# Side-chain changes in a minibinder against Transport and Golgi organization protein 2

The starting design is a helical minibinder of 67 residues, modelled with its second helix and the preceding loop lying against Transport and Golgi organization protein 2 from Actinocatenispora. All structures and binding changes described here are computed, with no laboratory measurement behind them.

Target sequence: MCTVLASLRPDADWPVLVLAVRDEMLGRPWQPPARHWPDRPRLLGGLDEQAGGTWLAVDPAAGRIACVLNASGRPADPVGRTSRGGLPLAAAAGEAAPAELTGYDPCHLLVIDGGVLCVTTWDGYEPHRYRLTAGDHLFVNQGRWLGPADRRSPRAAHFGPRFAAAERPEPAPGKPVADAWAPWLALLDGPDVPAPSDPRALLARSVQDDGTVWGTSSVTLLGLSATGELRYDFRPGAEAAAGWSPIETG

Starting binder: MVERLVKEARERGEGLDNYEQGLLLKSKLNYELDKVKEKYPDDPELVERVKKIFDEILKEAKERLKQ

A model of the two together, with the target as the first chain:
């Protein structure tokens, strides 16, 4: 996962809204969100077929969302390396974050539970943990965008102010995706978005030296209502023409 | 120099914790390194030497931010 916007408004009809953009090698096998883990039958998420885990999982009954982003830092020793894709599964199931992260490559683990976002950032040396209760928070591989003085990510510097200025979506049940998420879709798919090869691009595409392609493999939109309803909309790939599929949460 | 950078990071990062203030300082040093790369595009050895200096400054500044 490469970009997550989490919007927390405790007093709204939709206290929690999430936009998540997964970038990956486009040849890496995956399946769309479903209940893929028999040992955790309540969890919904996409399946990373190569590693067996996920980048984002939800427990609709608990109103819990967990996801993991790549982070900068020191890679784990290949001997004993553990896939990060198990972290969001365990967290969505309600398990505490591991005390020891040494076996994981650098990551940001984001867990929304009870309307509170708990963040663990692992850079390969030490964890940094904190909680967020309100506001719009944009996460990229470099971490949470810390405001205009933070220029570590061209993507975050470009989109951070734009998401902060955008009208907040109201994804009420029964609304078509185009209406439910309109302000965010304008920033995702609008005519003035950076080109996919631009370092600022939210929907990215990069042809590697060996001809393989890195880019946006999917986009996810999540809403948790004040009454406990979960809305989960999913789009494979970067193109708006691929369309959105509602993921059944009940 | 380190003390001035730490003071600036605390001022610009008011409301952030000391880890996050370190990230702002890293952001500033990366920007300055990019300016060196732009000014001296044909001297990668100079760029690498400056990068090593900035890495050492950042390490010391992160320790001072912890108090």
């Amino acid at each position: 996962m490469c970009t997550v916007l989490a919007s927390l408004r405790p007093d709204a009809d939709w206290p929690v809204l999430v936009l998540a953009v997964r970038d990956e090698m486009l040849g890496r096998p995956w399946q769309p969100p479903a209940r893929h883990w028999p040992d955790r039958p309540r969890l919904l998420g996409g399946l990373d077929e190569q590693a067996g885990g996920t980048w984002l999982a939800v427990d609709p009954a608990a109103g819990r969302i967990a996801c993991v982003l790549n982070a900068s830092g020191r890679p784990a020793d290949p001997v004993g390396r553990t896939s990060r894709g198990g972290l969001p599964l365990a967290a969505a199931a309600g398990e505490a974050a591991p005390a020891e992260l040494t076996g994981y490559d650098p990551c940001h683990l984001l867990v929304i539970d009870g309307g509170v976002l708990c963040v663990t950032t692992w850079d390969g040396y030490e964890p940094h943990r904190y909680r967020l209760t309100a506001g719009d928070h944009l996460f990229v591989n470099q971490g949470r965008w810390l405001g205009p003085a933070d220029r570590r990510s061209p993507r975050a510097a470009h989109f951070g102010p734009r998401f902060a200025a955008a009208e907040r979506p109201e994804p009420a049940p029964g609304k078509p995706v185009a209406d439910a998420w309109a302000p965010w879709l304008a920033l995702l798919d609008g005519p003035d978005v950076p080109a996919p090869s631009d370092p600022r691009a939210l929907l990215a595409r990069s042809v590697q030296d060996d001809g393989t392609v890195w880019g946006t493999s999917s986009v996810t939109l999540l809403g948790l209502s004040a009454t406990g309803e979960l809305r989960y909309d999913f789009r494979p790939g970067a193109e708006a023409a691929a369309g959105w599929s509602p993921i059944e949460t009940g | 120099m380190v003390e001035r950078l730490v003071k600036e990071a605390r001022e610009r990062g008011e409301g952030l914790d000391n880890y996050e203030q370190g990230l702002l300082l890293k952001s500033k040093l990366n920007y300055e390194l990019d300016k060196v790369k732009e000014k001296y595009p044909d001297d990668p050895e100079l760029v690498e030497r400056v990068k090593k200096i900035f890495d050492e400054i950042l390490k010391e500044a992160k320790e001072r931010l912890k108090q």

In the binder's loop, Leu16 rests on target Leu146, and Asp17 hydrogen-bonds to His128 on a target strand. Along helix 2, binder residues Tyr19, Glu20, Leu23, Leu24 and Ser27 form a face that runs from that histidine across target loop residues between Arg144 and Arg152. Each mutant is compared with the parent sequence, meaning the best design so far.

## Lys52→Glu

What does reversing a charge on binder helix 3 do?

Result: Predicted affinity is essentially unchanged. Neither lysine nor glutamate keeps a lasting contact with the target, so the charge here probably matters little to the interface. The parent sequence keeps Lys52.

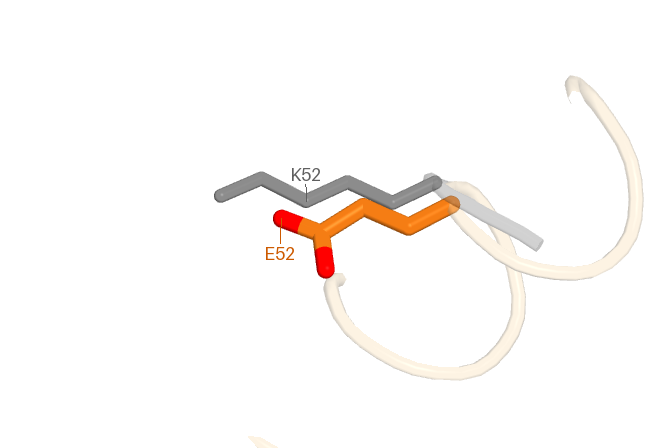
Lys52→Glu has no target residue near enough to draw; close-ups show the old side chain in gray, the new in orange and target residues in blue. The close-ups each come from a single predicted structure, whose polar contacts are dashed; some don't hold up in repeat predictions, and the text doesn't count them.

## Ser27→Asp/Lys66→Arg

How does the binder respond to an acid on helix 2, paired with an exchange of basic residues on helix 3?

Result: The pair is computed to be about neutral and is not kept. Asp27 still lies against target Arg152 but lacks the serine's hydrogen bonds to the backbone of Arg151 and Arg152. Binder Leu23 and Leu24 also lose touch with target Leu146 and Ala149, respectively. Meanwhile, the new Arg66 forms a salt bridge with target Glu126, and binder Arg12 hydrogen-bonds to the backbone of target Ala149. These gains may offset the losses.

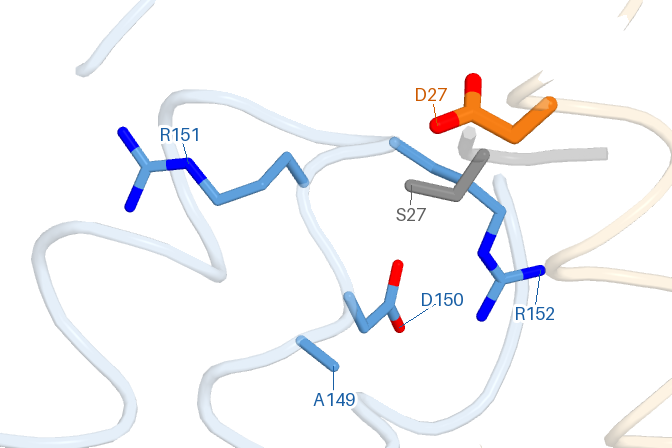
Ser27→Asp beside target Ala149, Asp150, Arg151 and Arg152.

## Leu23→Gln/Ser27→Thr

What if a helix 2 leucine becomes polar while the serine a turn away gains a methyl group?

Result: Predicted affinity decreases sharply. In the parent sequence, Leu23 nestles against target Leu146 and Arg152, and Ser27 bonds to the target backbone, whereas the mutant cannot be placed reliably. Glutamine may weaken the nonpolar patch and threonine may crowd the target loop, but their effects cannot be separated.

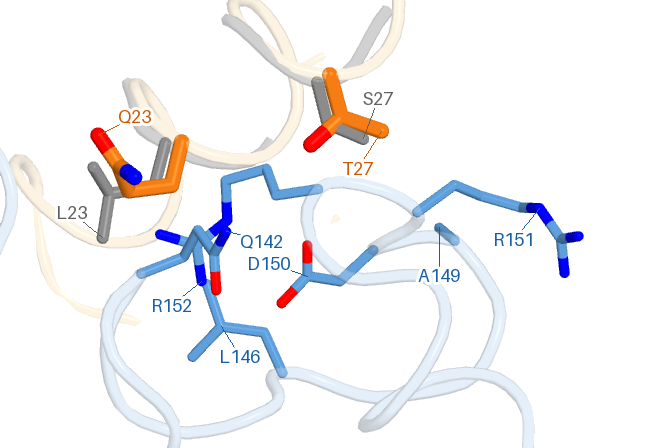
Leu23→Gln/Ser27→Thr overlaid on the parent's pose, with target Leu146, Arg151 and Arg152.

## Arg12→Asn

Does a shorter, neutral side chain on helix 1 make a difference?

Result: Predicted binding stays about level. Arginine only grazes target Ala149, while asparagine settles against it, apparently adding little. Arg12 stays.

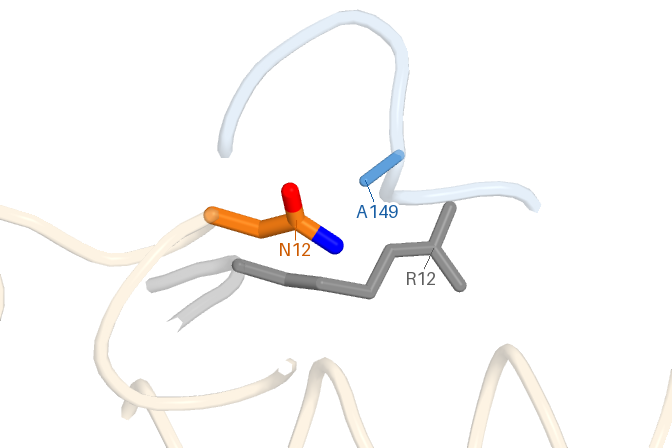
Arg12→Asn next to target Ala149.

## Tyr19→Ile/Leu23→Tyr

What follows if the aromatic ring moves one turn along helix 2?

Result: This mutant is computed to be strongly unfavorable. It has no dependable placement, so its contacts are unknown. Isoleucine removes the ring that lies on target His128, and tyrosine may be too bulky for the leucine's place beside target Leu146 and Arg152. Either could contribute.

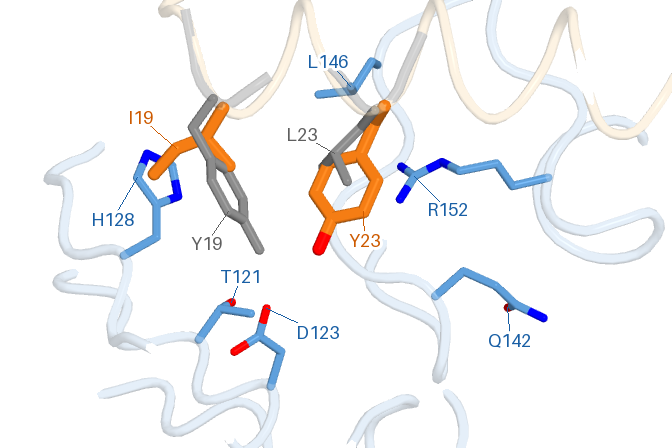
Tyr19→Ile/Leu23→Tyr laid onto the parent's pose, near target His128, Leu146 and Arg152.

## Tyr19→Thr

What happens when only Tyr19 changes, to a small residue that also carries a hydroxyl?

Result: The mutation is predicted to impair binding severely, and the binder's position becomes uncertain. Threonine probably cannot match the broad surface that tyrosine offers target His128, and its β-branched shape suits a helix less well.

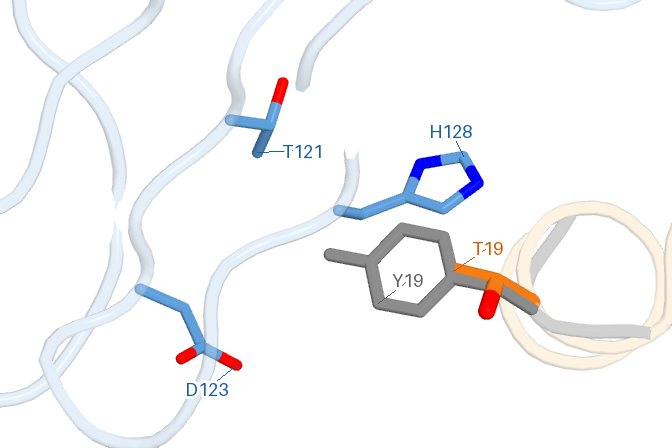
Tyr19→Thr superimposed on the parent's pose, with target Thr121, Asp123 and His128.

## Glu20→Thr

How does threonine fare one position further along helix 2?

Result: There is a large decrease in predicted affinity, with no trustworthy bound arrangement. Binder Glu20 lies against target His128 and Leu146 and forms a salt bridge with target Arg144. Short, uncharged threonine cannot make that bridge and likely gives up some packing too.

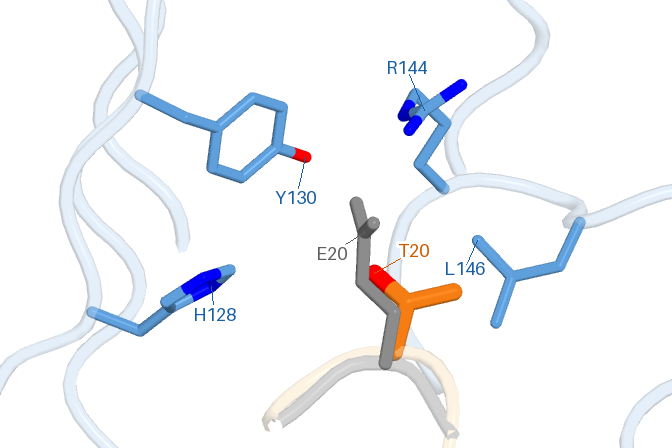
Glu20→Thr placed in the parent's pose, among target His128, Tyr130, Arg144 and Leu146.

## Leu23→Pro/Ser27→Val

What do proline and valine bring to helix 2?

Result: Together they are computed to be highly unfavorable, leaving the complex poorly defined. Proline can disrupt a helix and lacks leucine's reach toward target Leu146 and Arg152. Valine has no hydroxyl to offer the target backbone. Both are plausible causes.

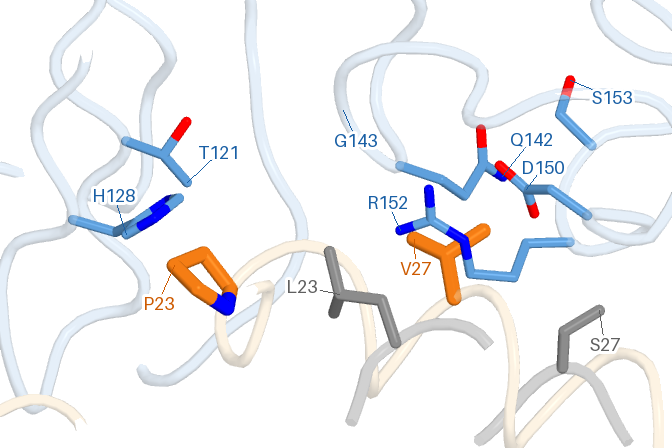
Leu23→Pro/Ser27→Val overlaid on the parent's pose, with target residues including His128, Asp150 and Arg152.

## Tyr19→Gln

How does a flexible, helix-friendly amide compare with tyrosine at position 19?

Result: Predicted affinity decreases steeply, and no reliable binding geometry emerges. Since glutamine shares threonine's outcome despite suiting helices, the likelier common cause is the loss of the ring against target His128.

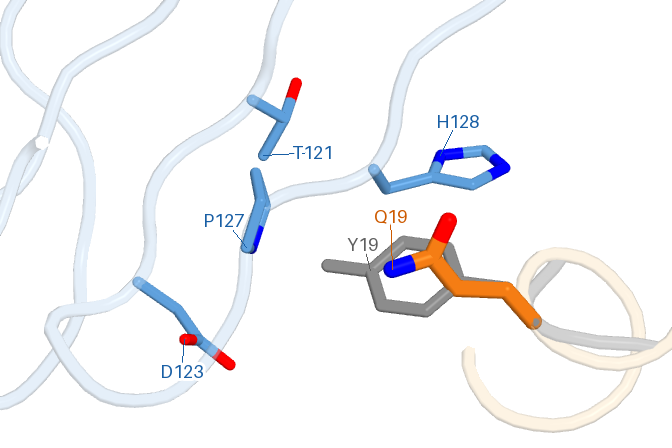
Tyr19→Gln laid onto the parent's pose, beside target Thr121, Asp123, Pro127 and His128.

## Arg12→Pro/Leu24→Ile

What if helix 1 takes a proline while a helix 2 leucine becomes its isomer?

Result: The combination is predicted to impair binding, and how it docks is unclear. Binder Leu24 fits against target Leu146, Ala149 and Asp150, and isoleucine's different branching may spoil that fit. Proline could also disturb helix 1. The starting design remains the parent sequence.

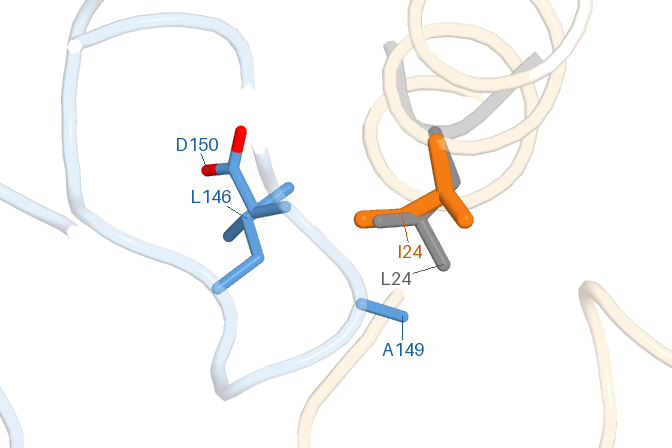
Leu24→Ile with target Leu146, Ala149 and Asp150.

## Lys26→Leu

What comes of trading a charge on helix 2 for a nonpolar side chain?

Result: Predicted affinity increases, and Leu26 enters the parent sequence. The contacts do not explain why: neither residue touches the target consistently in this comparison, and binder Ser27 loses its hydrogen bond to the backbone of target Arg152. Leucine may help stabilize the helix.

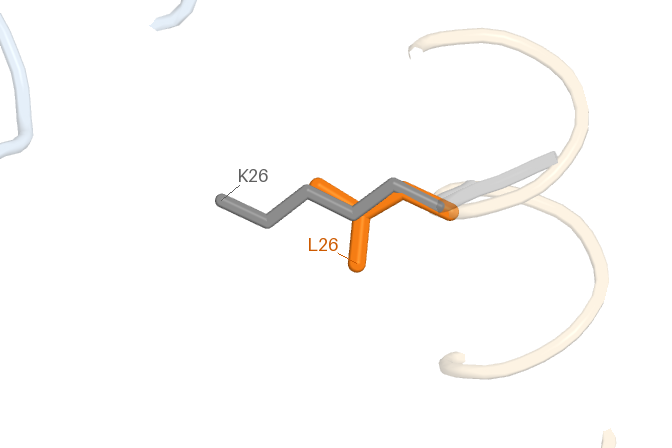
Lys26→Leu, with no target residue close enough to show.

## Leu25→Val

Does it matter if the neighboring leucine on helix 2 shrinks to valine?

Result: The mutation is computed to be strongly favorable and is carried forward with Leu26. Neither side chain at position 25 holds a contact with the target, although binder Arg12 now rests against target Ala149. Valine might adjust how the binder's helices fit together, but the contacts alone hardly account for so large a gain.

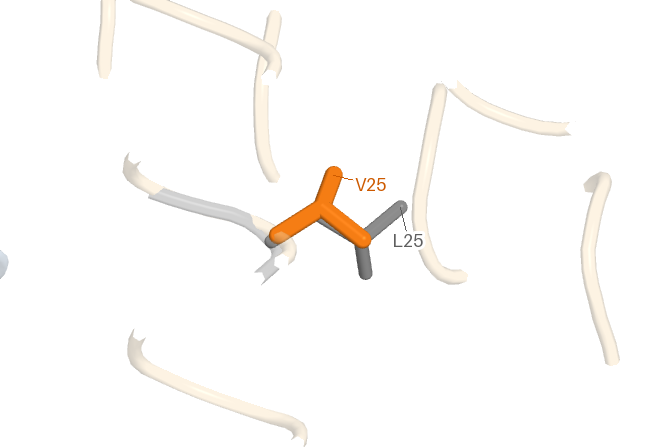
Leu25→Val, with no target residue within drawing distance.

## Arg12→Val/Asn18→Pro

How does valine on helix 1 combine with proline at the start of helix 2?

Result: This mutant is predicted to improve binding, and both mutations join the parent sequence. Val12 only brushes target Ala149, where arginine made fuller contact, and position 18 has no persistent target partner before or after. Proline is often comfortable in a helix's first turn and may stiffen the segment carrying binder Tyr19 and Glu20, though neither mutation can be credited alone.

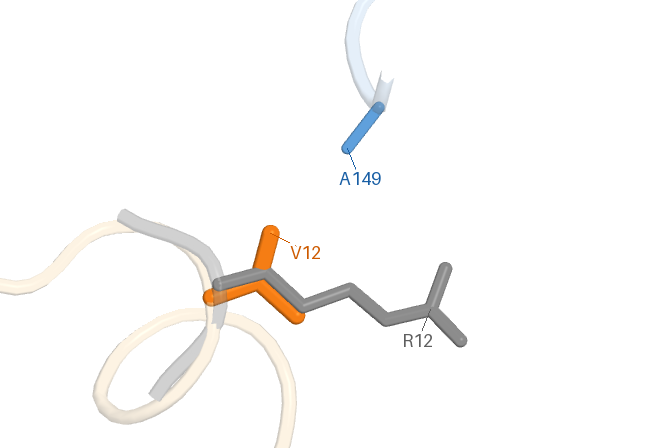
Arg12→Val beside target Ala149.

## Ser27→Ala

What is the effect of replacing this helix 2 serine with helix-favoring alanine?

Result: Predicted affinity decreases greatly, so Ser27 stays. In the current parent sequence, it hydrogen-bonds to the backbone of target Ala149 and Arg151. Alanine keeps the packing against target Arg152 but loses those bonds, which suggests that the hydroxyl is what matters.

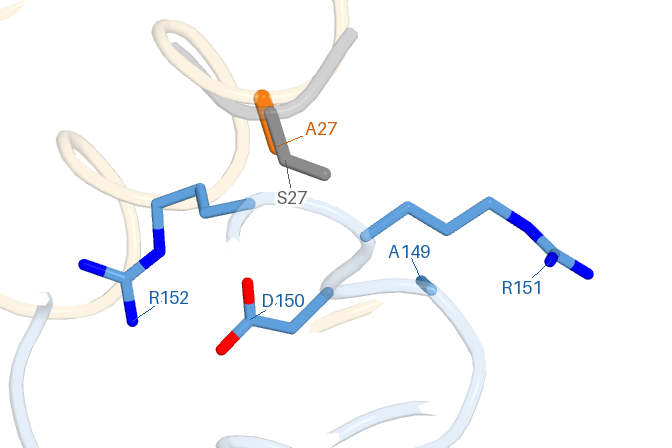
Ser27→Ala with target Ala149, Asp150, Arg151 and Arg152.

## Ser27→Asp

What does aspartate do at position 27 on its own, in the current parent sequence?

Result: It is computed to be very unfavorable and is not kept. The binder has no well-determined placement, perhaps because a carboxylate cannot donate a hydrogen bond to a backbone carbonyl as serine can. The same mutation was about neutral alongside Lys66→Arg in the starting design. The contacts gained there may have compensated, or that design may have had less to lose.

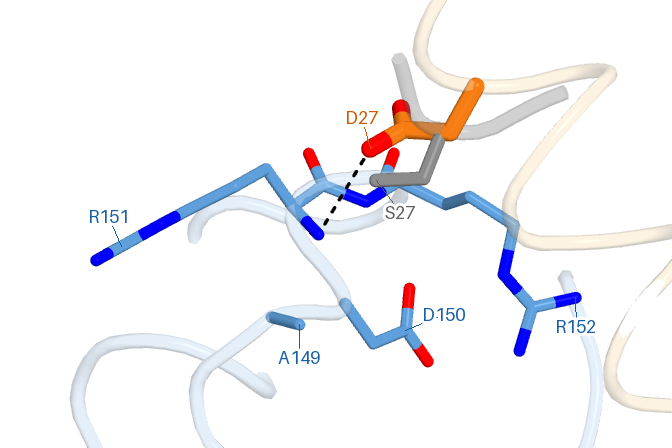
Ser27→Asp near target Ala149, Asp150, Arg151 and Arg152.

## Arg12→Val/Asn18→Pro/Leu25→Val/Lys26→Leu

The best design overall carries these four mutations. Its predicted binding is far better than that of the starting design, and its interface is modelled with confidence.

Final binder: MVERLVKEAREVGEGLDPYEQGLLVLSKLNYELDKVKEKYPDDPELVERVKKIFDEILKEAKERLKQ

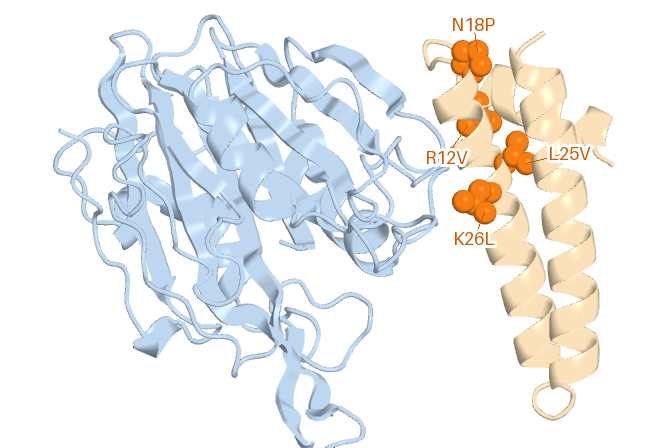
The final complex, with the target in pale blue, the binder in pale orange and the side chains that differ from the start as orange spheres.

## What the predictions favor against this target

Around target His128, the predictions favor an aromatic ring at binder position 19 and a glutamate at 20, long enough to pack there and pair with target Arg144. Binder Leu16 and Asp17 keep their contacts nearby, though neither is varied.

Along the target loop, the favored binder has leucines at 23 and 24 against target Leu146 and its neighbors, although both are changed only in double mutants. Binder position 27 is best served by serine, a small hydrogen-bond donor to the target backbone.

Beside this face, the predictions favor valine at binder position 25 and leucine at 26, which lies against target Arg152 in the final complex. Binder Val12 and Pro18 are supported only as a pair.

The predictions argue against removing the ring at 19, the long acidic side chain at 20 or the hydroxyl at 27. With less certainty, they also disfavor polar, bulky or helix-breaking residues at 23.